One phenylalanine stands out at this site, an aromatic ring among the charged side chains of the target's helices. The target is an HTH lysR-type domain-containing protein from a Clostridiales bacterium; LysR-type proteins are typically bacterial transcription regulators that bind DNA through this domain. The binder is a nanobody, numbered here sequentially along its chain.

Target sequence: MYTKVRVTLRNDDCEHEGHGFGRGIELLLAGVERHGSLNRAAKEMGMAYSKAWRIIKQAEEEFHIELLSRDGPHGSTLTEEGRVLFGRYVEMLHAAEQGALAVFDKYYKDIR
Starting nanobody: EVQLVESGGGLVQAGGSLRLSCVASGIDITNYLLAWYRQPPGNERDWVATIFIRGTYYADSVKGRFTVSRDNAKNTLYLQMNSLEPEDTATYYCWDYRYAIWGQGTLVTVSS

Here is the predicted structure of the unmutated complex.
Amino acid sequence: MYTKVRVTLRNDDCEHEGHGFGRGIELLLAGVERHGSLNRAAKEMGMAYSKAWRIIKQAEEEFHIELLSRDGPHGSTLTEEGRVLFGRYVEMLHAAEQGALAVFDKYYKDIR
Amino acid sequence: EVQLVESGGGLVQAGGSLRLSCVASGIDITNYLLAWYRQPPGNERDWVATIFIRGTYYADSVKGRFTVSRDNAKNTLYLQMNSLEPEDTATYYCWDYRYAIWGQGTLVTVSS
Repeated sequence: MYTKVRVTLRNDDCEHEGHGFGRGIELLLAGVERHGSLNRAAKEMGMAYSKAWRIIKQAEEEFHIELLSRDGPHGSTLTEEGRVLFGRYVEMLHAAEQGALAVFDKYYKDIR
Repeated sequence: EVQLVESGGGLVQAGGSLRLSCVASGIDITNYLLAWYRQPPGNERDWVATIFIRGTYYADSVKGRFTVSRDNAKNTLYLQMNSLEPEDTATYYCWDYRYAIWGQGTLVTVSS
């Protein structure tokens, strides 16, 4: 038995159509850091490039920021705003996981 | 006031080792997401490694050679660099994701 947590950031002024910033975007941005390429990051996740691009653009529109900057024909890098949002998301996810684990351990630690 | 100060750079022969330090003040680094970046002469700043509570991530170009660690008692982030190559020549920066701050950098020069 184990616990698994998902966190999604949403912008308050996005009525009901946005998808937010979640695990998928976090993984894509981490991959862009490693490879300097959204295409390679998407491939690492088994995701089509066009889908990865759409996910990033939708989040950029929802949060009114740029997450990626194009570096010529081959590459992408995270913007400073993208890195900050990525880091804050990871901190939130970790805090939520720790909270869930504390309650899980209260009831189930002897079974694990 | 949050401040990051890098040190430990210098001139080293290829194949050598250096350990860089980043001393944080005004924040507790124990649970925070921190990174090392580097800027080769005449080039853009590149991601090197990120440390958080659950582990570390490394750029492909440094994996197996560089190790990030932290000493919570000294509020200090470290970068152990082994098997240095001339391509590792750069100014190395410490980065805190949440506050969007950089240190002043420390220069590493690797001679052939």

That phenylalanine is the target's Phe86, with Arg83, Gly87, Val90 and Glu91 nearby. In the starting model, binder Tyr97 packed on Arg83, Phe86 and Gly87, Arg98 paired with Glu91, and framework residues Tyr37 and Trp47 covered Glu33 and Arg34. Structures and binding changes alike were computed, not measured, so whether any design really binds is unknown. Each trial altered the baseline, the best design so far, and was carried forward only if it came out ahead.

## Trial 1: Ala100 to Gly

This single change in CDR3 came out behind the baseline in the prediction. Ala100 had only grazed the target's Glu80 and Val84, and the model with glycine was too uncertain to show what replaced that contact. The loss of one small methyl group is not enough to explain the result.

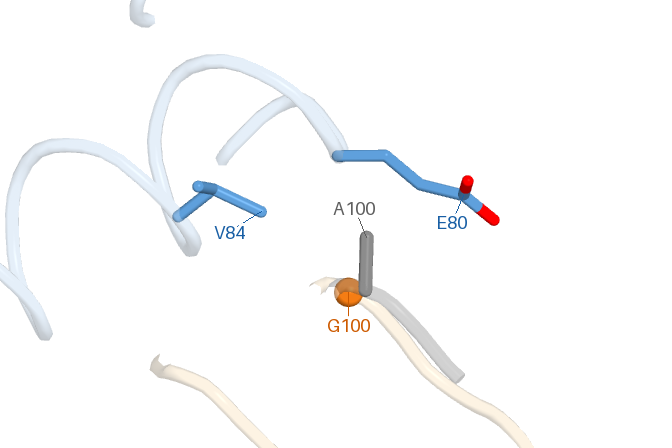
Ala100 to Gly beside the target's Glu80 and Val84, with the old side chain gray, the new one orange and target residues blue. In every panel, a dashed line is a polar contact in that particular model; the discussion ignores those that don't recur across predictions.

## Trial 2: Leu33 to Tyr, Arg54 to Ser, Ala100 to Ser

Together these changes were predicted to bind more weakly. In the baseline, Leu33 in CDR1 packed on the target's Gly87 and Val90, Arg54 in CDR2 formed a salt bridge with Glu97, and Ala100 made slight contact with Glu80 and Val84. The new contacts could not be read reliably. Serine has no charge to offer Glu97, which may have contributed, but the three effects cannot be separated.

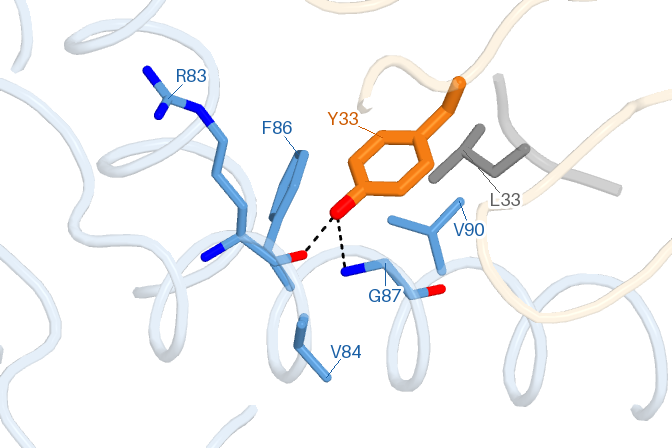
Leu33 to Tyr near the target's Arg83, Val84, Phe86, Gly87 and Val90.

## Trial 3: Tyr32 to Phe, Ile53 to Met, Tyr58 to Pro

Predicted affinity decreased with this trio. Tyr32 had brushed the target's Glu91, Ile53 had packed on His94, and Tyr58 had lightly touched Arg34. No dependable placement emerged for the new side chains, and the old contacts do not show which change mattered.

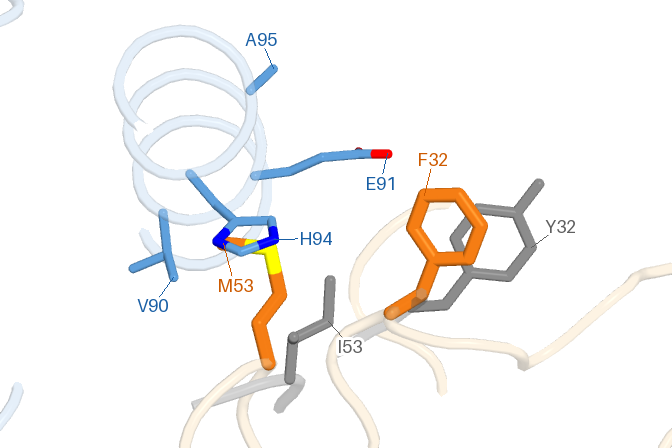
Tyr32 to Phe and Ile53 to Met, laid onto the earlier design's pose, near the target's Val90, Glu91, His94 and Ala95.

## Trial 4: Leu33 to Phe, Arg98 to Gln, Ala100 to Ser

The combination came out behind in the prediction. Arg98, in CDR3, had packed on the target's Glu91 and formed a salt bridge with it, while its backbone hydrogen-bonded to Arg88. Leu33 had covered Gly87 and Val90, and Ala100 had grazed Glu80 and Val84. The model did not settle on new contacts. Glutamine is uncharged and cannot replace the salt bridge, a likely part of the loss.

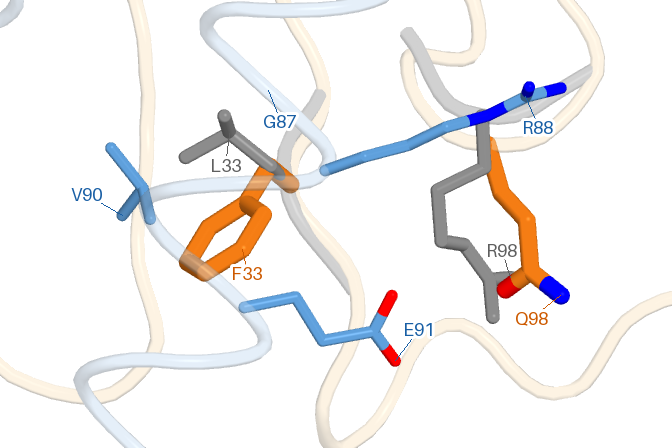
Leu33 to Phe and Arg98 to Gln, laid onto the earlier design's pose, near the target's Gly87, Arg88, Val90 and Glu91.

## Trial 5: Tyr57 to Asp

This lone CDR2 change was predicted to bind more tightly and became the new baseline. Tyr57 had barely met the target's Arg34; Asp57 packed on it and formed a salt bridge. Binder Phe52 also gained packing on Phe86 and Val90. The simplest inference is that a negative charge suits Arg34 better than a neutral ring does.

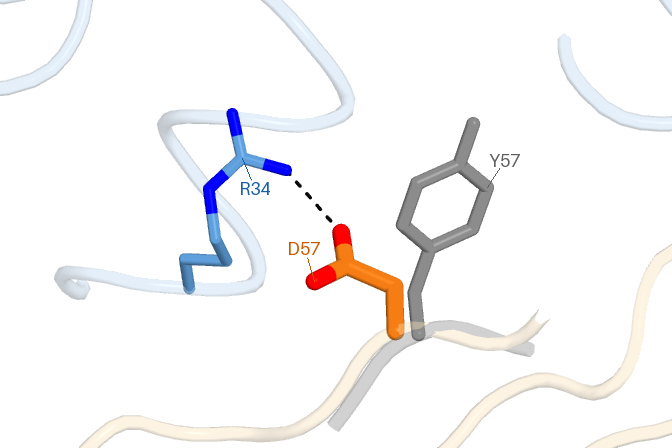
Tyr57 to Asp beside the target's Arg34.

## Trial 6: Asp57 to Tyr, Ala59 to Ile

Predicted affinity decreased by a large margin. The first change took away the negative charge that had paired with the target's Arg34; the second enlarged a residue that had only skimmed the same arginine. No trustworthy contacts were modelled for either. Losing the salt bridge probably hurt, though the bulkier Ile59 may have added to the drop.

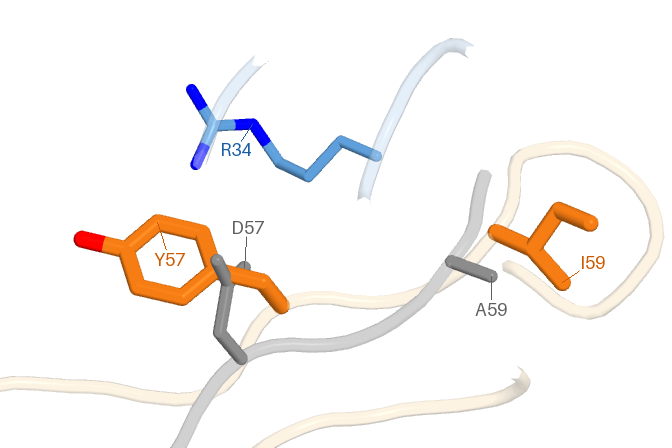
Asp57 to Tyr and Ala59 to Ile around the target's Arg34.

## Trial 7: Leu33 to Ile, Ile53 to Asp, Asp57 to His, Tyr97 to Phe

With all four in place, the design came out far behind in the prediction. Leu33 had packed on the target's Val90, Ile53 on His94, and Tyr97 on Arg83, Phe86 and Gly87, while Asp57 held Arg34. The new arrangement was unclear. Histidine lacks aspartate's negative charge, a plausible contributor, but the other three changes remain entangled with it.

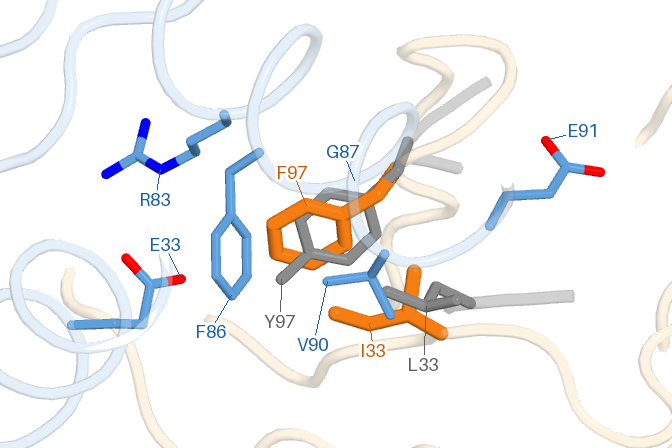
Leu33 to Ile and Tyr97 to Phe near the target's Glu33, Arg83, Phe86, Gly87, Val90 and Glu91.

## Trial 8: Leu33 to Met, Ile53 to Gly, Ala100 to Gly

This set came out ahead in the prediction, and all three changes were carried forward. Met33 packed on the target's Phe86 as well as Val90, where Leu33 had reached only Val90. Gly53 gave up the packing on His94, and Gly100 still just touched Val84. Elsewhere, Tyr37 gained packing on Glu33, Phe52 lost Phe86, and Asp57 no longer packed on Arg34. Methionine's long, nonpolar side chain may suit Phe86, but the gain belongs to the set.

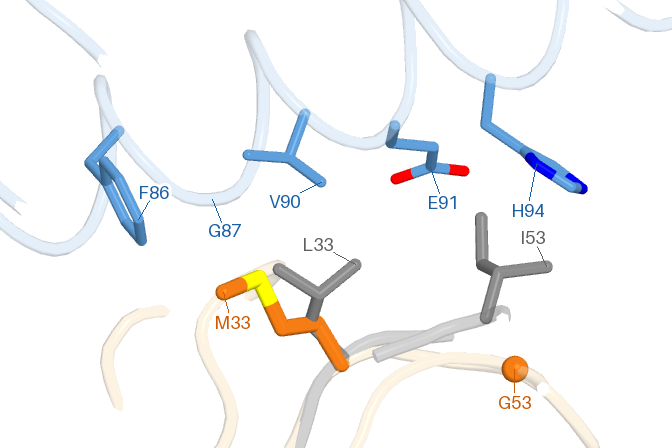
Leu33 to Met and Ile53 to Gly near the target's Phe86, Gly87, Val90, Glu91 and His94.

## Trial 9: Asn31 to Asp, Tyr32 to Arg

Predicted affinity increased, and this CDR1 pair joined the baseline. Asn31 had no steady contact, nor did Asp31. Tyr32 had packed on the target's Glu91, whereas Arg32 held nothing steadily. Meanwhile, the unchanged Arg98 regained its salt bridge with Glu91. That pairing of opposite charges may account for some of the gain, but the model does not show which change brought it about.

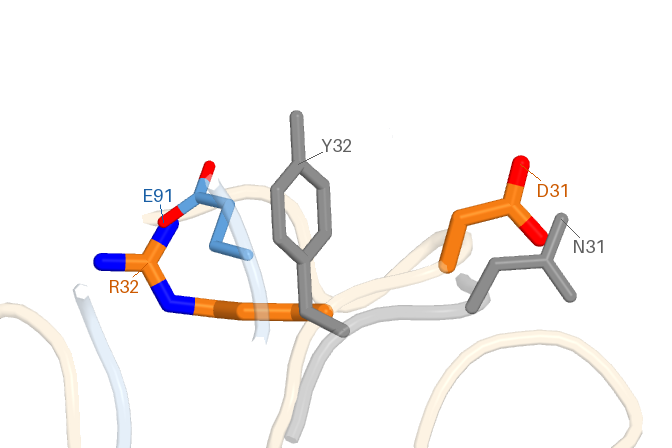
Asn31 to Asp and Tyr32 to Arg near the target's Glu91.

## Trial 10: Thr30 to Lys, Phe52 to Leu, Arg54 to Thr, Tyr99 to Asp

The four changes were together predicted to bind more tightly, and they formed the next baseline. Leu52 packed on the target's Val90, Glu91 and His94, just as Phe52 had. Positions 30 and 54 had no steady contact before or after. Asp99, in CDR3, newly grazed Arg88, a complementary charge that might help a little. Trp95 lost its packing on Glu80. No single change can claim the result.

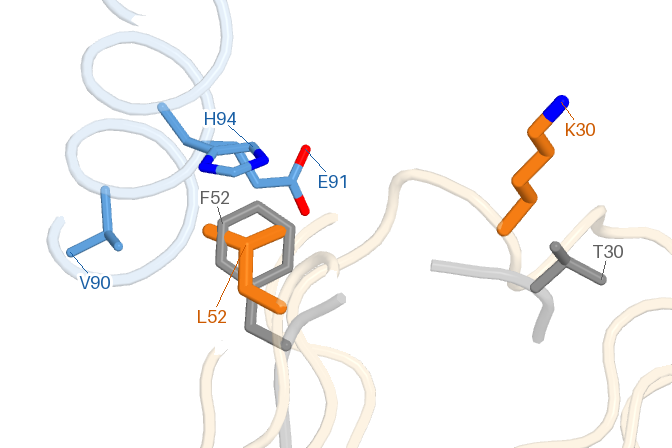
Thr30 to Lys and Phe52 to Leu near the target's Val90, Glu91 and His94.

## Trial 11: Leu52 to Ser, Asp57 to Ser, Tyr97 to Glu

Here the prediction fell far behind the baseline. Leu52 had packed on the target's Val90, Glu91 and His94, Asp57 had paired with Arg34, and Tyr97 had covered Arg83, Phe86 and Gly87. The replacements had no clear modelled contacts. Small, polar serine is a poor substitute for leucine's nonpolar surface, one likely cause among three.

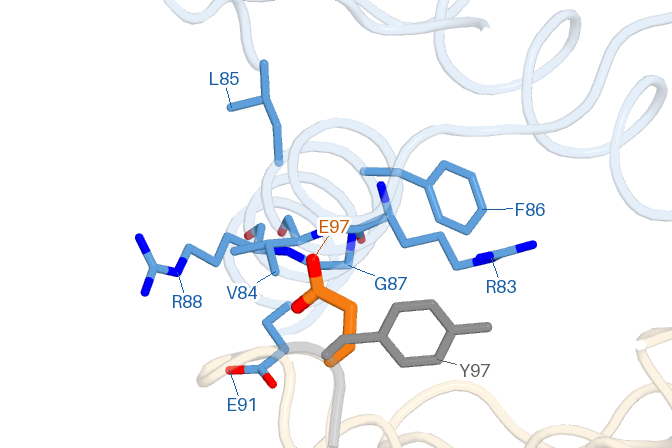
Tyr97 to Glu, laid onto the earlier design's pose, near the target's Arg83, Val84, Leu85, Phe86, Gly87, Arg88 and Glu91.

## Trial 12: Tyr97 to Gln, Arg98 to Tyr, Gly100 to Ile

These CDR3 changes were predicted to bind much more weakly. They replaced the ring over the target's Arg83, Phe86 and Gly87, the positive charge facing Glu91, and the small residue beside Val84. What the new loop touched was not resolved. Neutral Tyr98 cannot form the salt bridge with Glu91, which probably contributed.

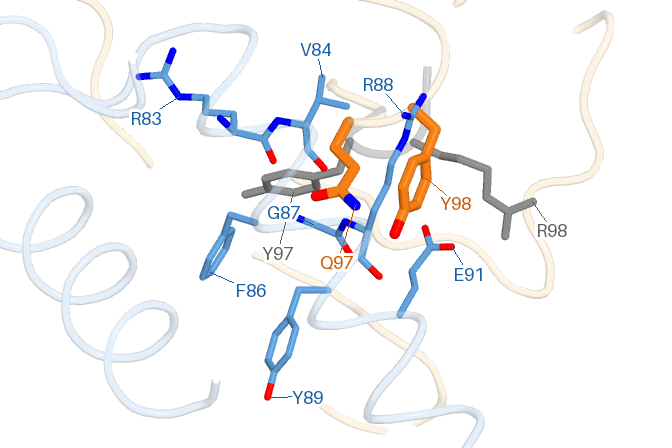
Tyr97 to Gln and Arg98 to Tyr, laid onto the earlier design's pose, near the target's Arg83, Val84, Phe86, Gly87, Arg88, Tyr89 and Glu91.

## Trial 13: Arg32 to Met, Gly100 to Pro

The pair came out far behind in the prediction. Arg32 had only brushed the target's Glu91 and Gly100 only Val84, so the lost contacts look too slight for so large a drop. The new ones were not clear enough to fill the gap.

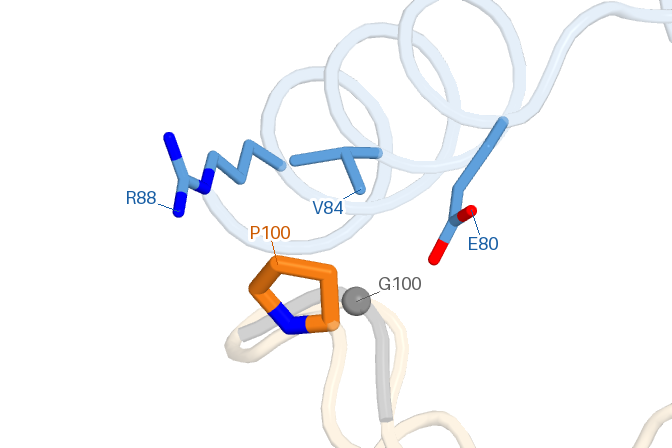
Gly100 to Pro near the target's Glu80, Val84 and Arg88.

## Trial 14: Leu52 to Arg, Gly53 to Phe, Tyr97 to Phe, Arg98 to Lys

Predicted affinity decreased, even though much of the interface survived. Phe97 kept the packing on the target's Arg83, Phe86 and Gly87, and Lys98 kept both the salt bridge with Glu91 and the backbone hydrogen bond to Arg88. Phe53 took over packing on Val90, Glu91 and His94, which Arg52 had abandoned. Asp60 gained a hydrogen bond to His35, while Met33 lost Gly87. Arg52 paired with Glu26 but sat close to Arg23, and that like charge may have cost something.

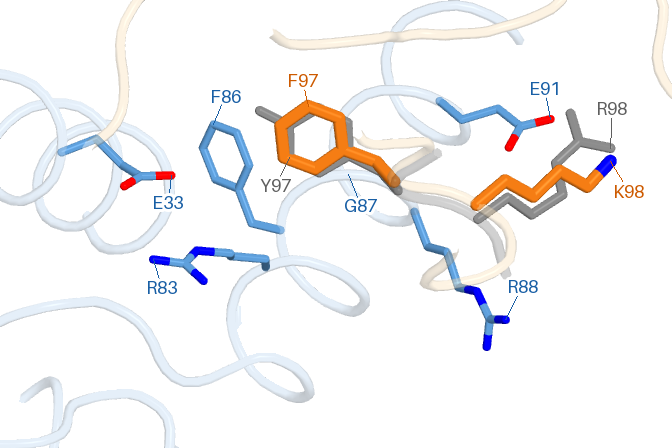
Tyr97 to Phe and Arg98 to Lys near the target's Glu33, Arg83, Phe86, Gly87, Arg88 and Glu91.

## Trial 15: Arg98 to Leu, Asp99 to Thr, Gly100 to Ala

This CDR3 trio was predicted to bind far more weakly. Arg98 had been paired with the target's Glu91, Asp99 had grazed Arg88, and Gly100 had touched Val84. No firm contacts could be assigned afterward. Both charged residues became neutral, a reasonable but unisolated explanation.

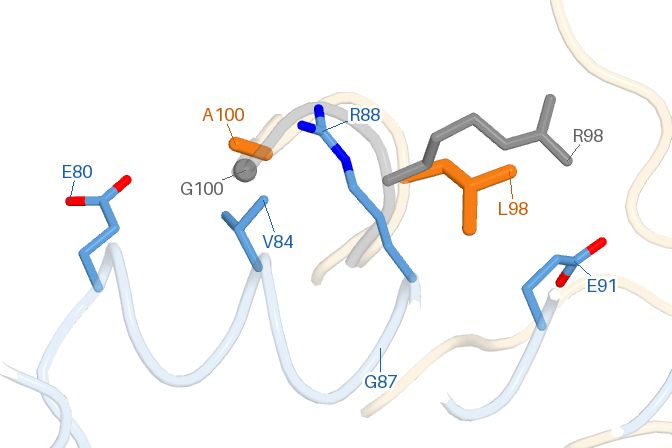
Arg98 to Leu and Gly100 to Ala near the target's Glu80, Val84, Gly87, Arg88 and Glu91.

## Trial 16: Tyr97 to Leu, Arg98 to His

Predicted affinity dropped sharply with these two changes. Tyr97 had packed on the target's Arg83, Phe86 and Gly87, beside Arg98 and its salt bridge with Glu91. The altered loop was not placed convincingly. Leucine has no aromatic ring to set against Phe86, which may be part of the cause.

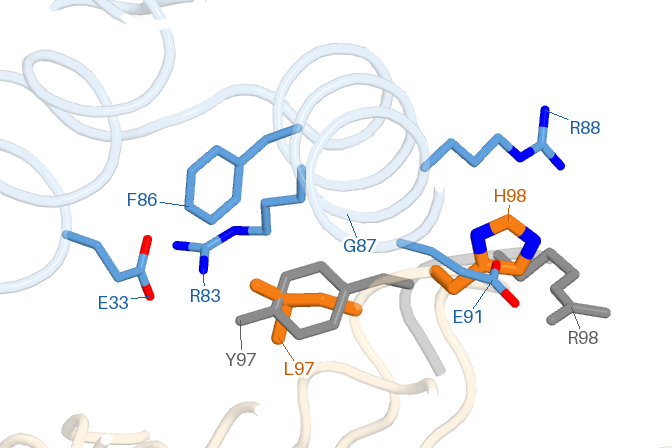
Tyr97 to Leu and Arg98 to His near the target's Glu33, Arg83, Phe86, Gly87, Arg88 and Glu91.

## Trial 17: Lys30 to Ser, Asp31 to Asn, Leu52 to Phe, Asp57 to His

The four changes came out behind in the prediction. Phe52 packed on the target's Val90, Glu91 and His94 as Leu52 had, and Asn31 grazed Glu91 as Asp31 had. Position 30 again had no steady contact. The clear difference was at position 57, where histidine lost the salt bridge with Arg34, so the missing negative charge is a likely contributor.

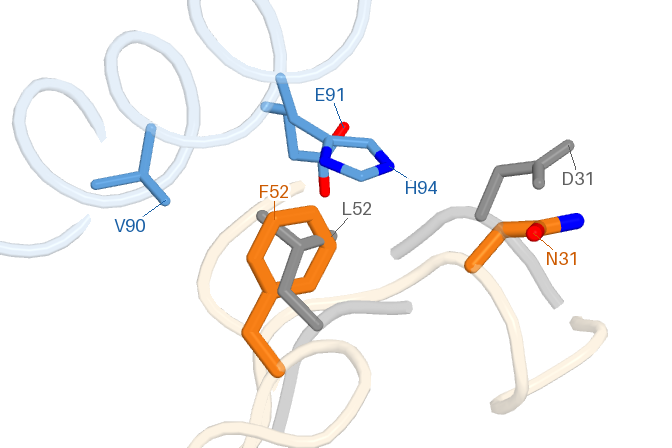
Asp31 to Asn and Leu52 to Phe near the target's Val90, Glu91 and His94.

## The final design

The baseline set in trial 10 remained the best design, predicted to bind far more tightly than the start.

Final nanobody: EVQLVESGGGLVQAGGSLRLSCVASGIDIKDRMLAWYRQPPGNERDWVATILGTGTDYADSVKGRFTVSRDNAKNTLYLQMNSLEPEDTATYYCWDYRDGIWGQGTLVTVSS

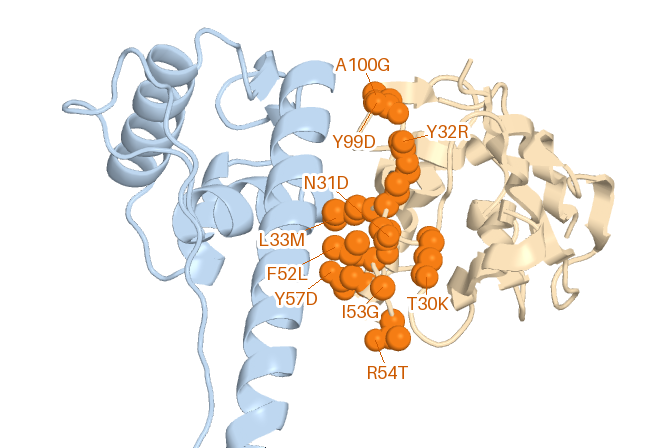
The whole final complex, with the target pale blue, the binder pale orange and the side chains that differ from the start as orange spheres.

## What this target wants from a binder

The predictions favor aspartate at position 57, facing the target's Arg34. This is the best-supported lesson: the change to aspartate won alone, and tyrosine, histidine and serine there all fell behind, though in company.

In CDR3, they favor an aromatic residue at 97 over Arg83, Phe86 and Gly87, and a positive charge at 98 facing Glu91. Tyrosine and arginine were never beaten there. Phenylalanine and lysine preserved the contacts in trial 14, yet that combination still lost. Neutral residues at 98 are best avoided.

Nonpolar side chains suit positions 33 and 52, along Phe86, Val90 and His94. Methionine at 33 and leucine at 52 were in winning sets; serine or arginine at 52 came only in losing ones. Position 100 depends on its surroundings: glycine lost alone at the start but later belonged to a winning set, and the larger isoleucine and proline appeared only in sets that fell far behind. Framework residues Tyr37 and Trp47, over Glu33, Arg34 and Arg83, were never changed, so their contacts are worth keeping but their importance is untested.